# A nanobody against a Planctomycetia RelE/ParE family toxin

An arginine stands on a helix beside the toxin's first strand, offering a binder both a charged tip and a long aliphatic stem. The target is a type II toxin-antitoxin system RelE/ParE family toxin from Planctomycetia, possibly one domain of the full protein, and the binder is a nanobody of 118 residues. All structures and effects described here come from computation, not experiment.

Target sequence: MAHTVIVFPQARADVRRNAEWLRRHFSARSADRWNDGIIAAIQTLANSPERCPQADEADDLGIDLRVLLSGRRPQVFRILFTFDAITVNVHRVRHAAQDRLTEDDI

Starting nanobody: QVQLVESGGGLVQPGGSLRLSCAASGFTFSLATMNWYRQVPGQGLEWVTSISTGGTIKYADSVKGRFTVSRDNPKSTVSLQMNSLKPEDTGVYYCMAELSGYAMIFHWGQGTQVTVSS

Co-folded model of the target and the binder:
């Protein structure tokens, strides 16, 4: 069954921020390709989101926080989401080298 | 309850045509940008076309000139006319409704199979 995918404002901002960084430091083409790739990856969560493993910080946060990895080194990103039977909620899109999420990040 | 139900898929020979339809319910259809995506065997999910709330249409390069998208807001339907079909068009075609606000909301259909084979 397909899930509704909801990208929360903070995740939307994460995507925008990284696309802007890529545009400044590489090119508009690189930024657009990355943006398209991250959006495509997020949309795959509409089906079988349970396939994704729990994020390292899930136990500390007390929620079933899942992670989907997107991209290639050195531009690997963690798409951090929760889900229920009908909805996927994308909370953050963070570079894989960034610090673990805390309650303030969710 | 949100539903998007695709129909019109099937088996067709190269050069043939198919018309897909997507019936929507459970949300305000006129406020959504409507999209078609496809899942091609051995490849990822590929965007095919969109038609905005204002009627602006965009196509992936691979389908321009062969595919035509349209919407009927009173009937809450979006359609995809596919002409000059090629084997590489084979895949599961999904309807997707995109609603923008504080959050981005993407409602997905369950898909309809299109097979182009001689």
């Amino acid at each position: 069954m397909a899930h509704t995918v909801i990208v929360f404002p903070q995740a939307r901002a994460d995507v925008r921020r990284n696309a802007e960084w890529l545009r400044r430091h590489f090119s508009a083409r690189s930024a657009d390709r990355w943006n398209d790739g991250i959006i495509a990856a997020i949309q795959t969560l509409a089906n079988s989101p349970e396939r994704c493993p729990q994020a390292d910080e899930a136990d500390d946060l007390g929620i079933d926080l899942r992670v989907l990895l997107s991209g290639r080194r050195p531009q690997v990103f963690r798409i951090l989401f929760t889900f229920d039977a009908i909805t996927v909620n994308v909370h953050r899109v963070r570079h894989a080298a960034q610090d673990r999420l805390t309650e303030d990040d969710i | 309850q949100v539903q998007l139900v695709e129909s019109g898929g099937g088996l067709v020979q190269p050069g043939g045509s198919l018309r897909l339809s997507c019936a929507a319910s459970g949300f305000t259809f006129s406020l959504a940008t409507m999209n078609w995506y496809r899942q091609v065997p051995g490849q990822g999910l590929e965007w095919v076309t969109s038609i905005s709330t204002g009627g602006t249409i965009k196509y992936a390069d691979s389908v321009k000139g062969r595919f035509t998208v349209s919407r009927d807001n009173p009937k809450s339907t979006v359609s995809l006319q596919m002409n000059s079909l090629k084997p590489e068009d084979t895949g599961v075609y999904y309807c997707m409704a995109e609603l923008s606000g504080y959050a981005m909301i993407f409602h997905w259909g369950q898909g309809t199979q299109v097979t182009v084979s001689s």

Numbering runs sequentially along each chain and follows no antibody scheme. The arginine is target Arg12. In the starting model, the nanobody's CDR3 lies along the neighbouring strand, with binder Met104 and Phe106 making main-chain hydrogen bonds to target Val7 and Val5. Binder Tyr102 rests on target Pro9, while framework residues Leu45 and Trp108 meet target Gln43 on another helix. Each mutant is built from and compared with the reference, the best design up to that point.

## CDR3 along the target strand

Replacing binder methionine 104 with tryptophan increases predicted affinity greatly. The methionine lies against target Arg12, whereas the tryptophan also reaches Val7 and Ile39 and keeps the main-chain bond to Val7. The broad indole probably covers this patch of aliphatic carbon more fully than a slender methionine can. Elsewhere, binder Leu45 picks up target Met1, and the Gly101 backbone loses a hydrogen bond to target Arg12. This mutant becomes the reference.

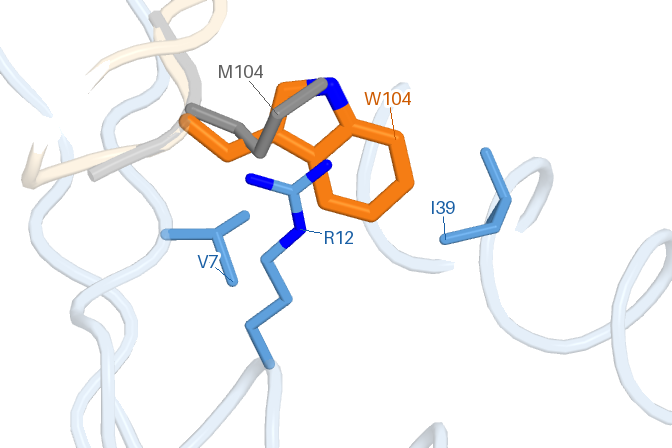
Methionine 104 to tryptophan beside target Val7, Arg12 and Ile39, with the old side chain gray, the new one orange and target residues blue, as in all close-ups. Only one of the repeated predictions is pictured each time, with dashes for its possible hydrogen bonds; a bond that most other predictions lack is treated as absent in the text.

Glutamate 98 to phenylalanine, earlier in CDR3, is predicted to be harmful. Neither side chain makes a lasting contact with the target, so the effect is presumably indirect. Binder Ser100 loses the hydrogen bond it makes to target Arg12 in the reference, while Gly101 regains its own and Trp104 reaches target Val15. This mixed exchange does not clearly explain the decline.

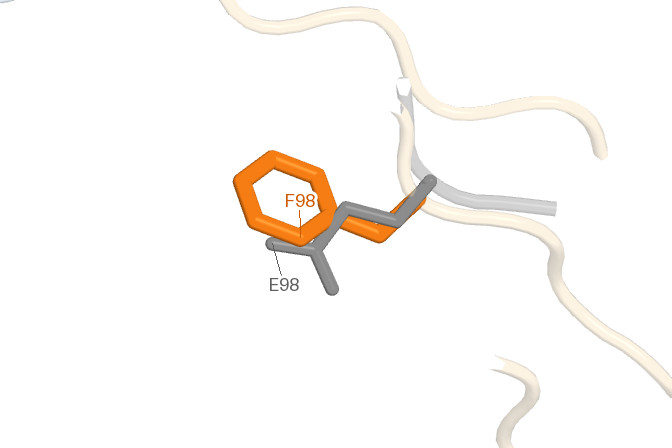
Glutamate 98 to phenylalanine, with no target residue near enough to draw.

With phenylalanine 106 changed to valine, predicted affinity decreases sharply. In the reference, the ring lies against target Val5, Val7 and Gln43, right beside its own main-chain bond to Val5. The mutant cannot be placed reliably on the toxin, so its contacts are unknown, but a short, branched side chain would probably leave much of that space empty.

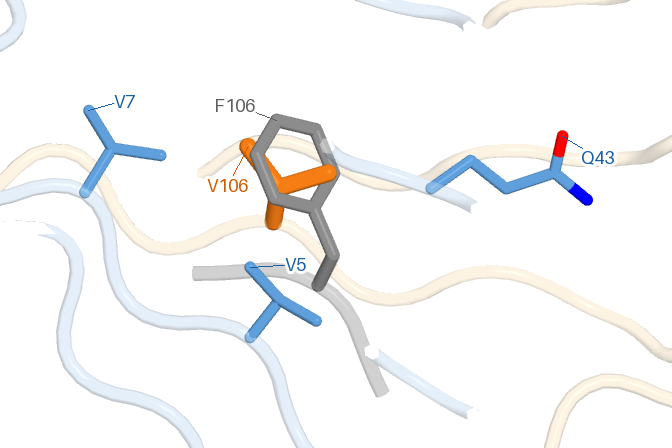
Phenylalanine 106 to valine, with target Val5, Val7 and Gln43.

Alanine 103 to glycine is predicted to be very harmful. The alanine only grazes target Ile6 and Val7, yet without it the model finds no dependable binding arrangement. So little contact hardly explains the loss. Glycine may make the loop too flexible just where it enters the strand pairing.

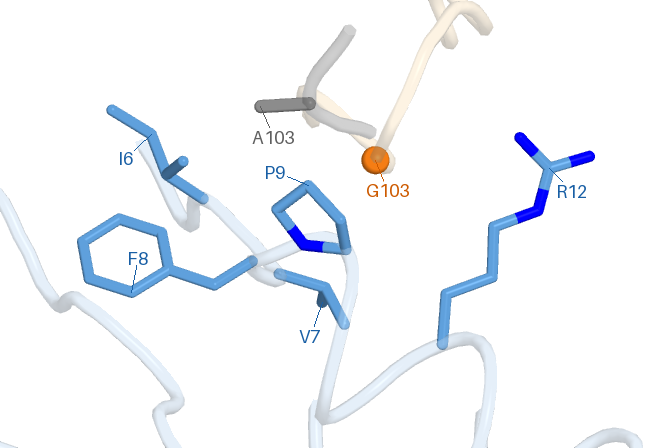
Alanine 103 to glycine, with target Ile6, Val7, Phe8, Pro9 and Arg12.

When serine 100 becomes asparagine, predicted affinity decreases. Both residues hydrogen-bond to target Arg12, so the longer neutral amide adds no new interaction. Farther away, binder Gln110 loses a hydrogen bond to the backbone of target Met1, although it is unclear whether that accounts for the result.

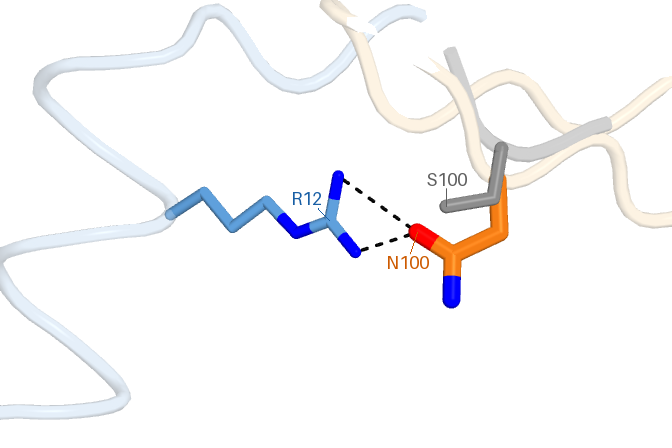
Serine 100 to asparagine, next to target Arg12.

## The surface between strand and helices

Tyrosine 102 to phenylalanine, tryptophan 104 to glutamine and phenylalanine 106 to isoleucine are together predicted to be very harmful. In the reference, these positions cover target Pro9, the Val7, Arg12 and Ile39 patch, and the surface from Val5 to Gln43. The mutant has no trustworthy bound structure. Losing the rings at 104 and 106 is a plausible cause, but the replacements cannot be judged separately.

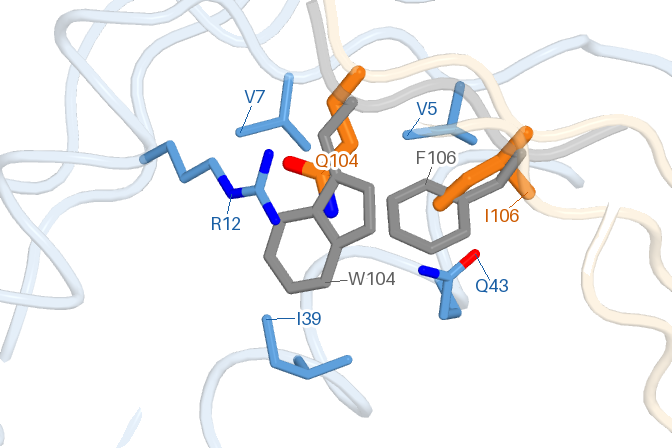
Tryptophan 104 to glutamine and phenylalanine 106 to isoleucine, laid onto the reference pose, with target Val5, Val7, Arg12, Ile39 and Gln43.

Changing phenylalanine 106 to arginine brings a large decrease in predicted affinity. The ring's contacts with target Val5, Val7 and Gln43 give way to an uncertain placement of the nanobody. Arginine has ample length, but it is flexible and would bring a charge to a surface lined partly by valines.

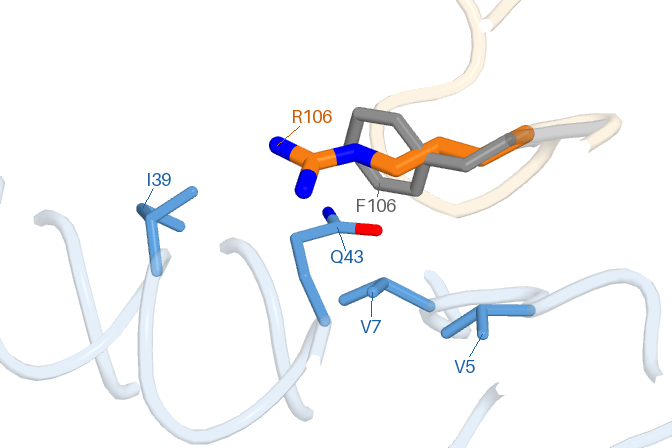
Phenylalanine 106 to arginine, laid onto the reference pose, with target Val5, Val7, Ile39 and Gln43.

Phenylalanine 106 to asparagine is also predicted to do severe harm, and the complex is again unresolved. An amide could in principle hydrogen-bond to target Gln43, but this one is small and polar, probably a poor substitute for the ring against the target's valines.

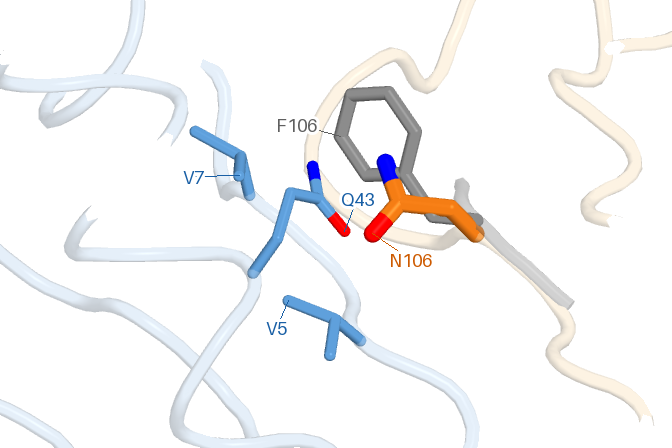
Phenylalanine 106 to asparagine, laid onto the reference pose, with target Val5, Val7 and Gln43.

## Around Arg12 and Val5

Predicted affinity decreases steeply with glycine 101 changed to leucine. The glycine only brushes target Arg12, whereas the leucine's backbone hydrogen-bonds to it, and binder Trp104 gains target Val15. These added contacts do not explain the outcome. The loop may need a backbone conformation here that glycine adopts easily and leucine only with strain.

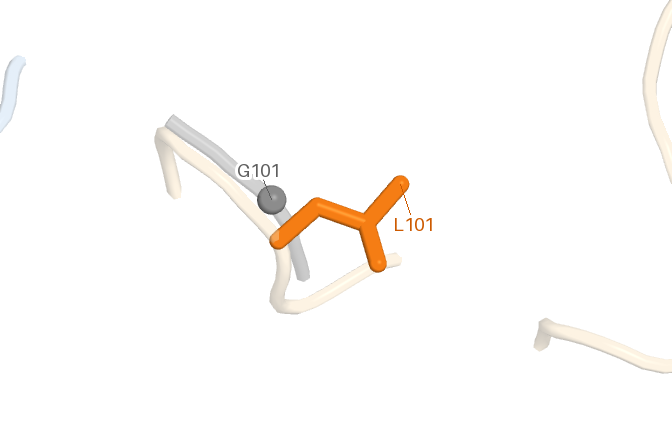
Glycine 101 to leucine, with no target residue close enough to show.

Phenylalanine 106 to leucine is predicted to be strongly harmful. Leucine is hydrophobic and closer in size to the original than valine is, yet the model cannot settle on a complex. Hydrophobicity alone thus seems insufficient over target Val5, Val7 and Gln43, and the ring's breadth and flatness probably matter.

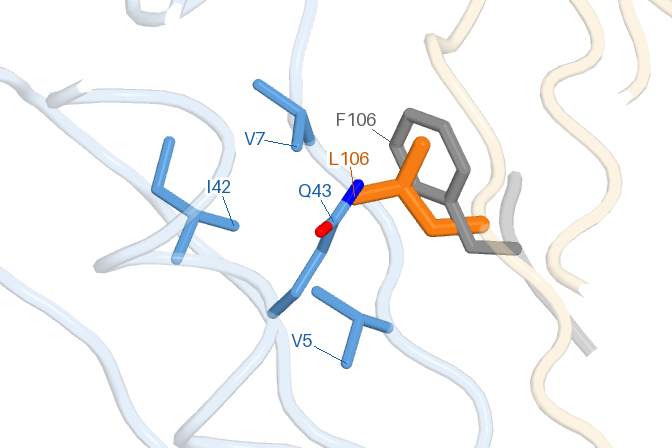
Phenylalanine 106 to leucine, with target Val5, Val7, Ile42 and Gln43.

Serine 100 to proline causes a large decrease in predicted affinity. The serine's hydrogen bond to target Arg12 disappears, and proline makes no stable contact in its place. Binder Gly101 bonds to Arg12 and Trp104 reaches target Val15, without rescuing the mutant. Proline lacks a polar side chain and may also constrain the loop unfavorably.

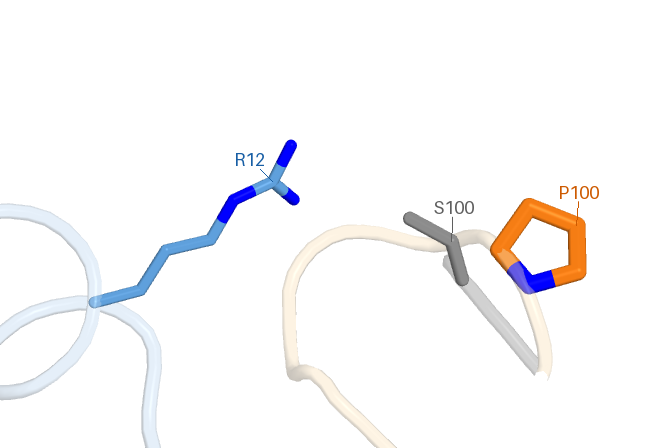
Serine 100 to proline, beside target Arg12.

Serine 100 to aspartate is predicted to be helpful. The hydrogen bond to target Arg12 becomes a salt bridge. Asparagine has nearly the same shape and is predicted to be worse than serine, which points to the negative charge as the useful feature. Asp100 joins Trp104 in the new reference.

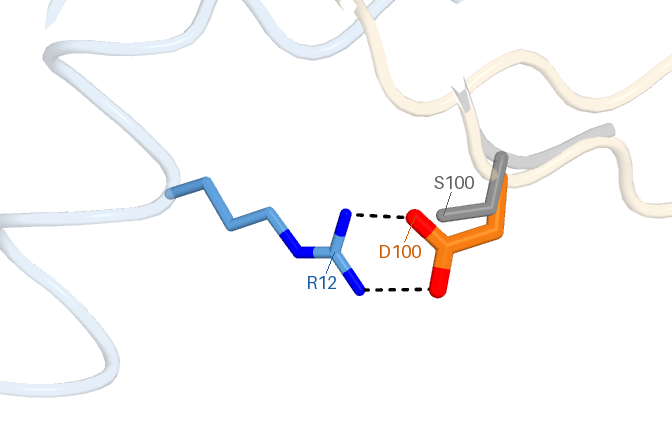
Serine 100 to aspartate, beside target Arg12.

## Near Pro9, Gln43 and Arg16

Predicted affinity increases when glycine 54 to aspartate, in CDR2, is combined with glutamate 98 to phenylalanine and tyrosine 102 to proline. Positions 54 and 98 have no persistent target contact before or after. Where the tyrosine rests on target Pro9, the proline only skims Pro9 and Arg12. Binder Gly101 regains its backbone bond to target Arg12, and Trp104 extends to target Val15, but both contacts also occur in unfavorable mutants and do not explain the gain.

Proline might stiffen the loop in a useful shape, yet no single replacement can take the credit, and Phe98 alone was predicted to be harmful in an earlier background. All three are carried into the new reference, where binder Asp100 now pairs with target Arg16, one helical turn from Arg12.

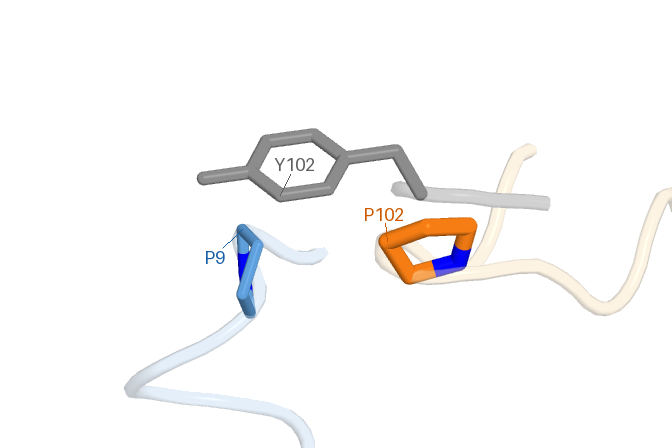
Tyrosine 102 to proline, next to target Pro9.

In this background, phenylalanine 106 to glutamine is predicted to be very harmful. The reference ring now lies mainly against target Val5 and Gln43, and the mutant yields no credible docking. Glutamine reaches farther than asparagine but likewise lacks a broad nonpolar face.

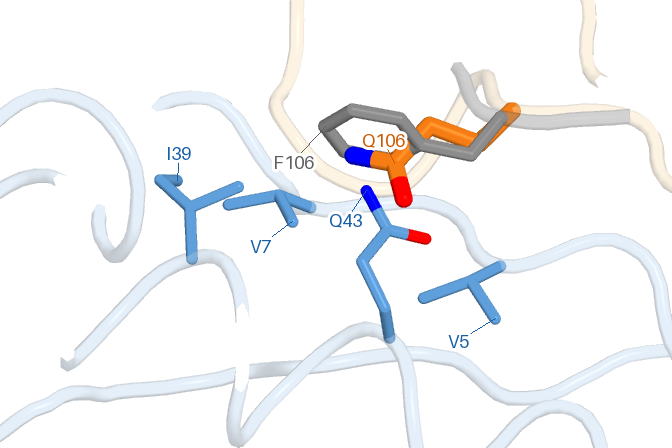
Phenylalanine 106 to glutamine, laid onto the reference pose, with target Val5, Val7, Ile39 and Gln43.

Returning aspartate 100 to serine decreases predicted affinity. The salt bridge to target Arg16 is lost, and the serine finds no regular partner. The carboxylate is therefore favored in both backgrounds, whichever of the target's two arginines it engages.

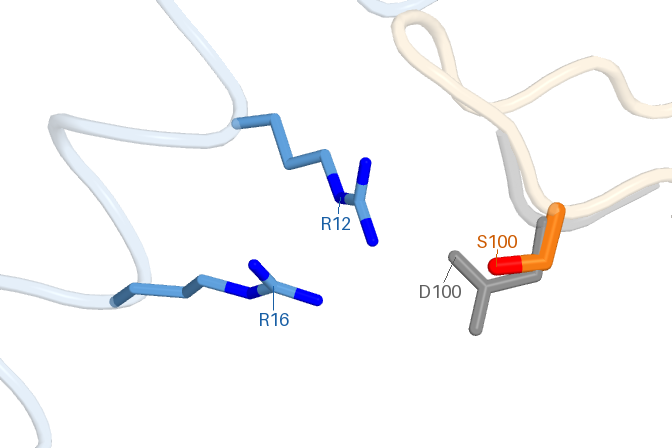
Aspartate 100 to serine, with target Arg12 and Arg16.

With phenylalanine 106 changed to glutamate, the decrease in predicted affinity is large, and the binding mode becomes indeterminate. An acid suits position 100, which faces arginines. Here it would replace the ring against target Val5 and Gln43, probably shielding a charge from water with no counter-charge at hand.

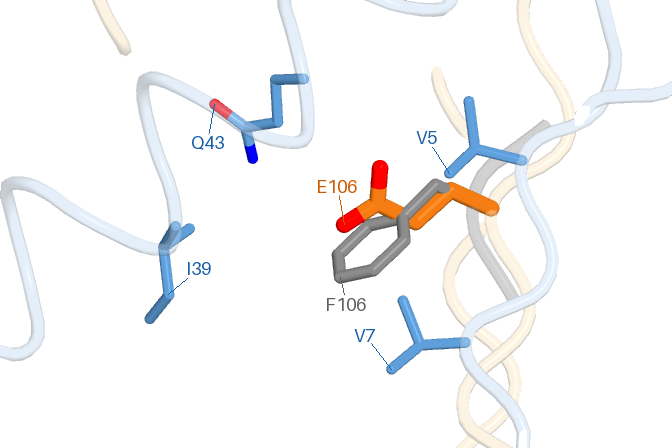
Phenylalanine 106 to glutamate, with target Val5, Val7, Ile39 and Gln43.

## The CDR3 turn and its neighbours

Aspartate 100 to asparagine, proline 102 to leucine and tryptophan 104 to proline are jointly predicted to be severely harmful. No reliable complex emerges. The mutant gives up the charge facing target Arg16, the proline near Pro9, and the indole covering Val7, Arg12, Val15 and Ile39. Proline at 104 also has no backbone NH to offer in strand pairing. Any of these could contribute.

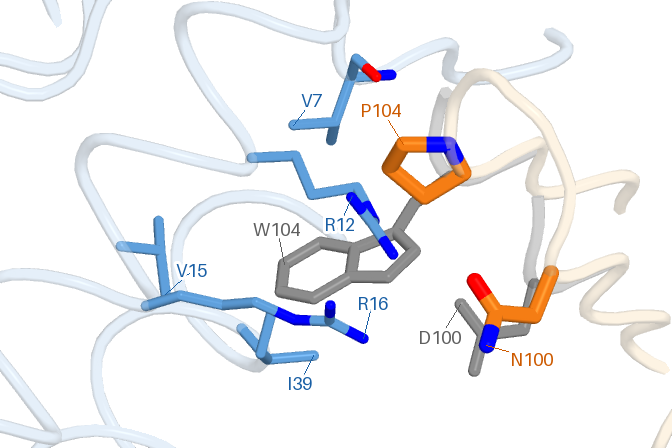
Tryptophan 104 to proline and aspartate 100 to asparagine, laid onto the reference pose, with target Val7, Arg12, Val15, Arg16 and Ile39.

The combination of methionine 96 to phenylalanine, glycine 101 to arginine and proline 102 to alanine greatly decreases predicted affinity. In the reference, binder Met96 lightly touches target Gln43, Gly101 bonds to target Arg12 through its backbone, and Pro102 lies near target Pro9. The mutant's position on the toxin is uncertain. Losing the glycine and adding a positive charge near Arg12 may both hurt, though neither effect is isolated here.

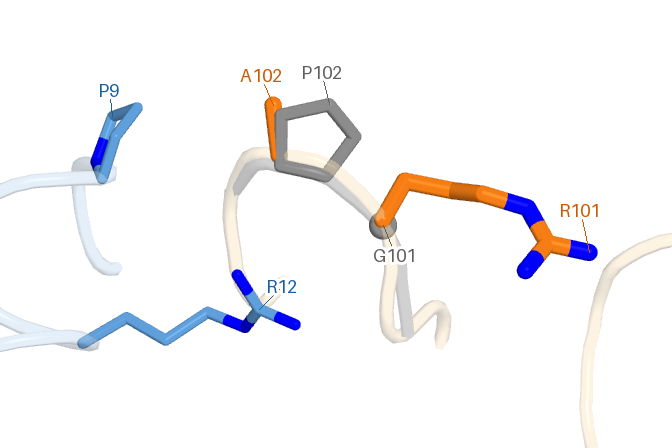
Glycine 101 to arginine and proline 102 to alanine, with target Pro9 and Arg12.

Alanine 103 to methionine is predicted to be harmless, leaving affinity about the same. The alanine makes only glancing contact with target Ile6 through Pro9 and with Arg12, whereas the methionine settles against Ile6, Phe8 and Pro9. The extra contact brings no evident benefit. Together with the glycine mutant, this suggests that the position needs a side chain but not a large one. The reference keeps alanine.

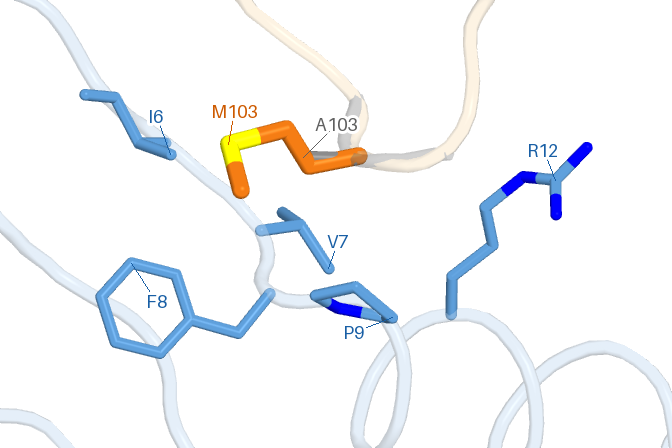
Alanine 103 to methionine, with target Ile6, Val7, Phe8, Pro9 and Arg12.

## The complex as a whole

The best design carries glycine 54 to aspartate, glutamate 98 to phenylalanine, serine 100 to aspartate, tyrosine 102 to proline and methionine 104 to tryptophan. Its predicted affinity is far higher than that of the starting nanobody, and its interface is modelled with confidence.

Final nanobody: QVQLVESGGGLVQPGGSLRLSCAASGFTFSLATMNWYRQVPGQGLEWVTSISTDGTIKYADSVKGRFTVSRDNPKSTVSLQMNSLKPEDTGVYYCMAFLDGPAWIFHWGQGTQVTVSS

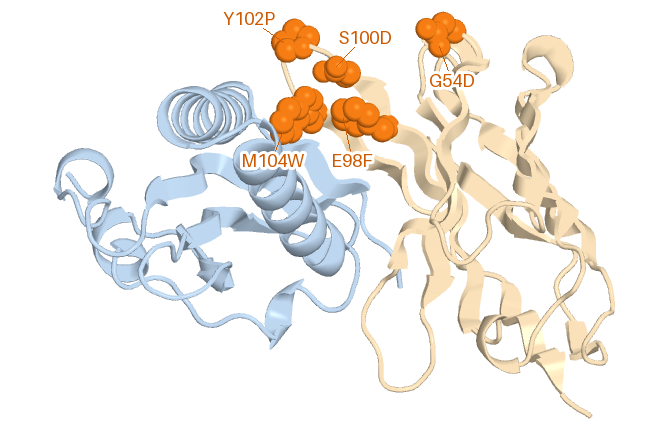
The final complex, with the target pale blue, the binder pale orange and the side chains that differ from the start as orange spheres.

## What the toxin wants from a binder

The predictions favor a CDR3 that pairs its backbone with target Val5 and Val7 and carries aromatic rings at 104 and 106. Tryptophan at 104 covers target Val7, Arg12, Val15 and Ile39. Phenylalanine at 106 lies against target Val5 and Gln43, and every aliphatic, polar or charged substitute tried is predicted to be much worse, though other aromatics are untested. Binder Ile105 meets target Ile6, His107 bonds to target Thr4, and Trp108 engages target Gln43 and Ala46, but none of these is probed by replacement.

Facing target Arg12 and Arg16, the predictions favor aspartate at 100 and glycine at 101, with alanine or methionine at 103. Pro102, Phe98 and Asp54 are supported only as a set. They argue against a neutral residue at 100, a bulky one at 101, glycine at 103 and, most consistently, giving up the ring at 106.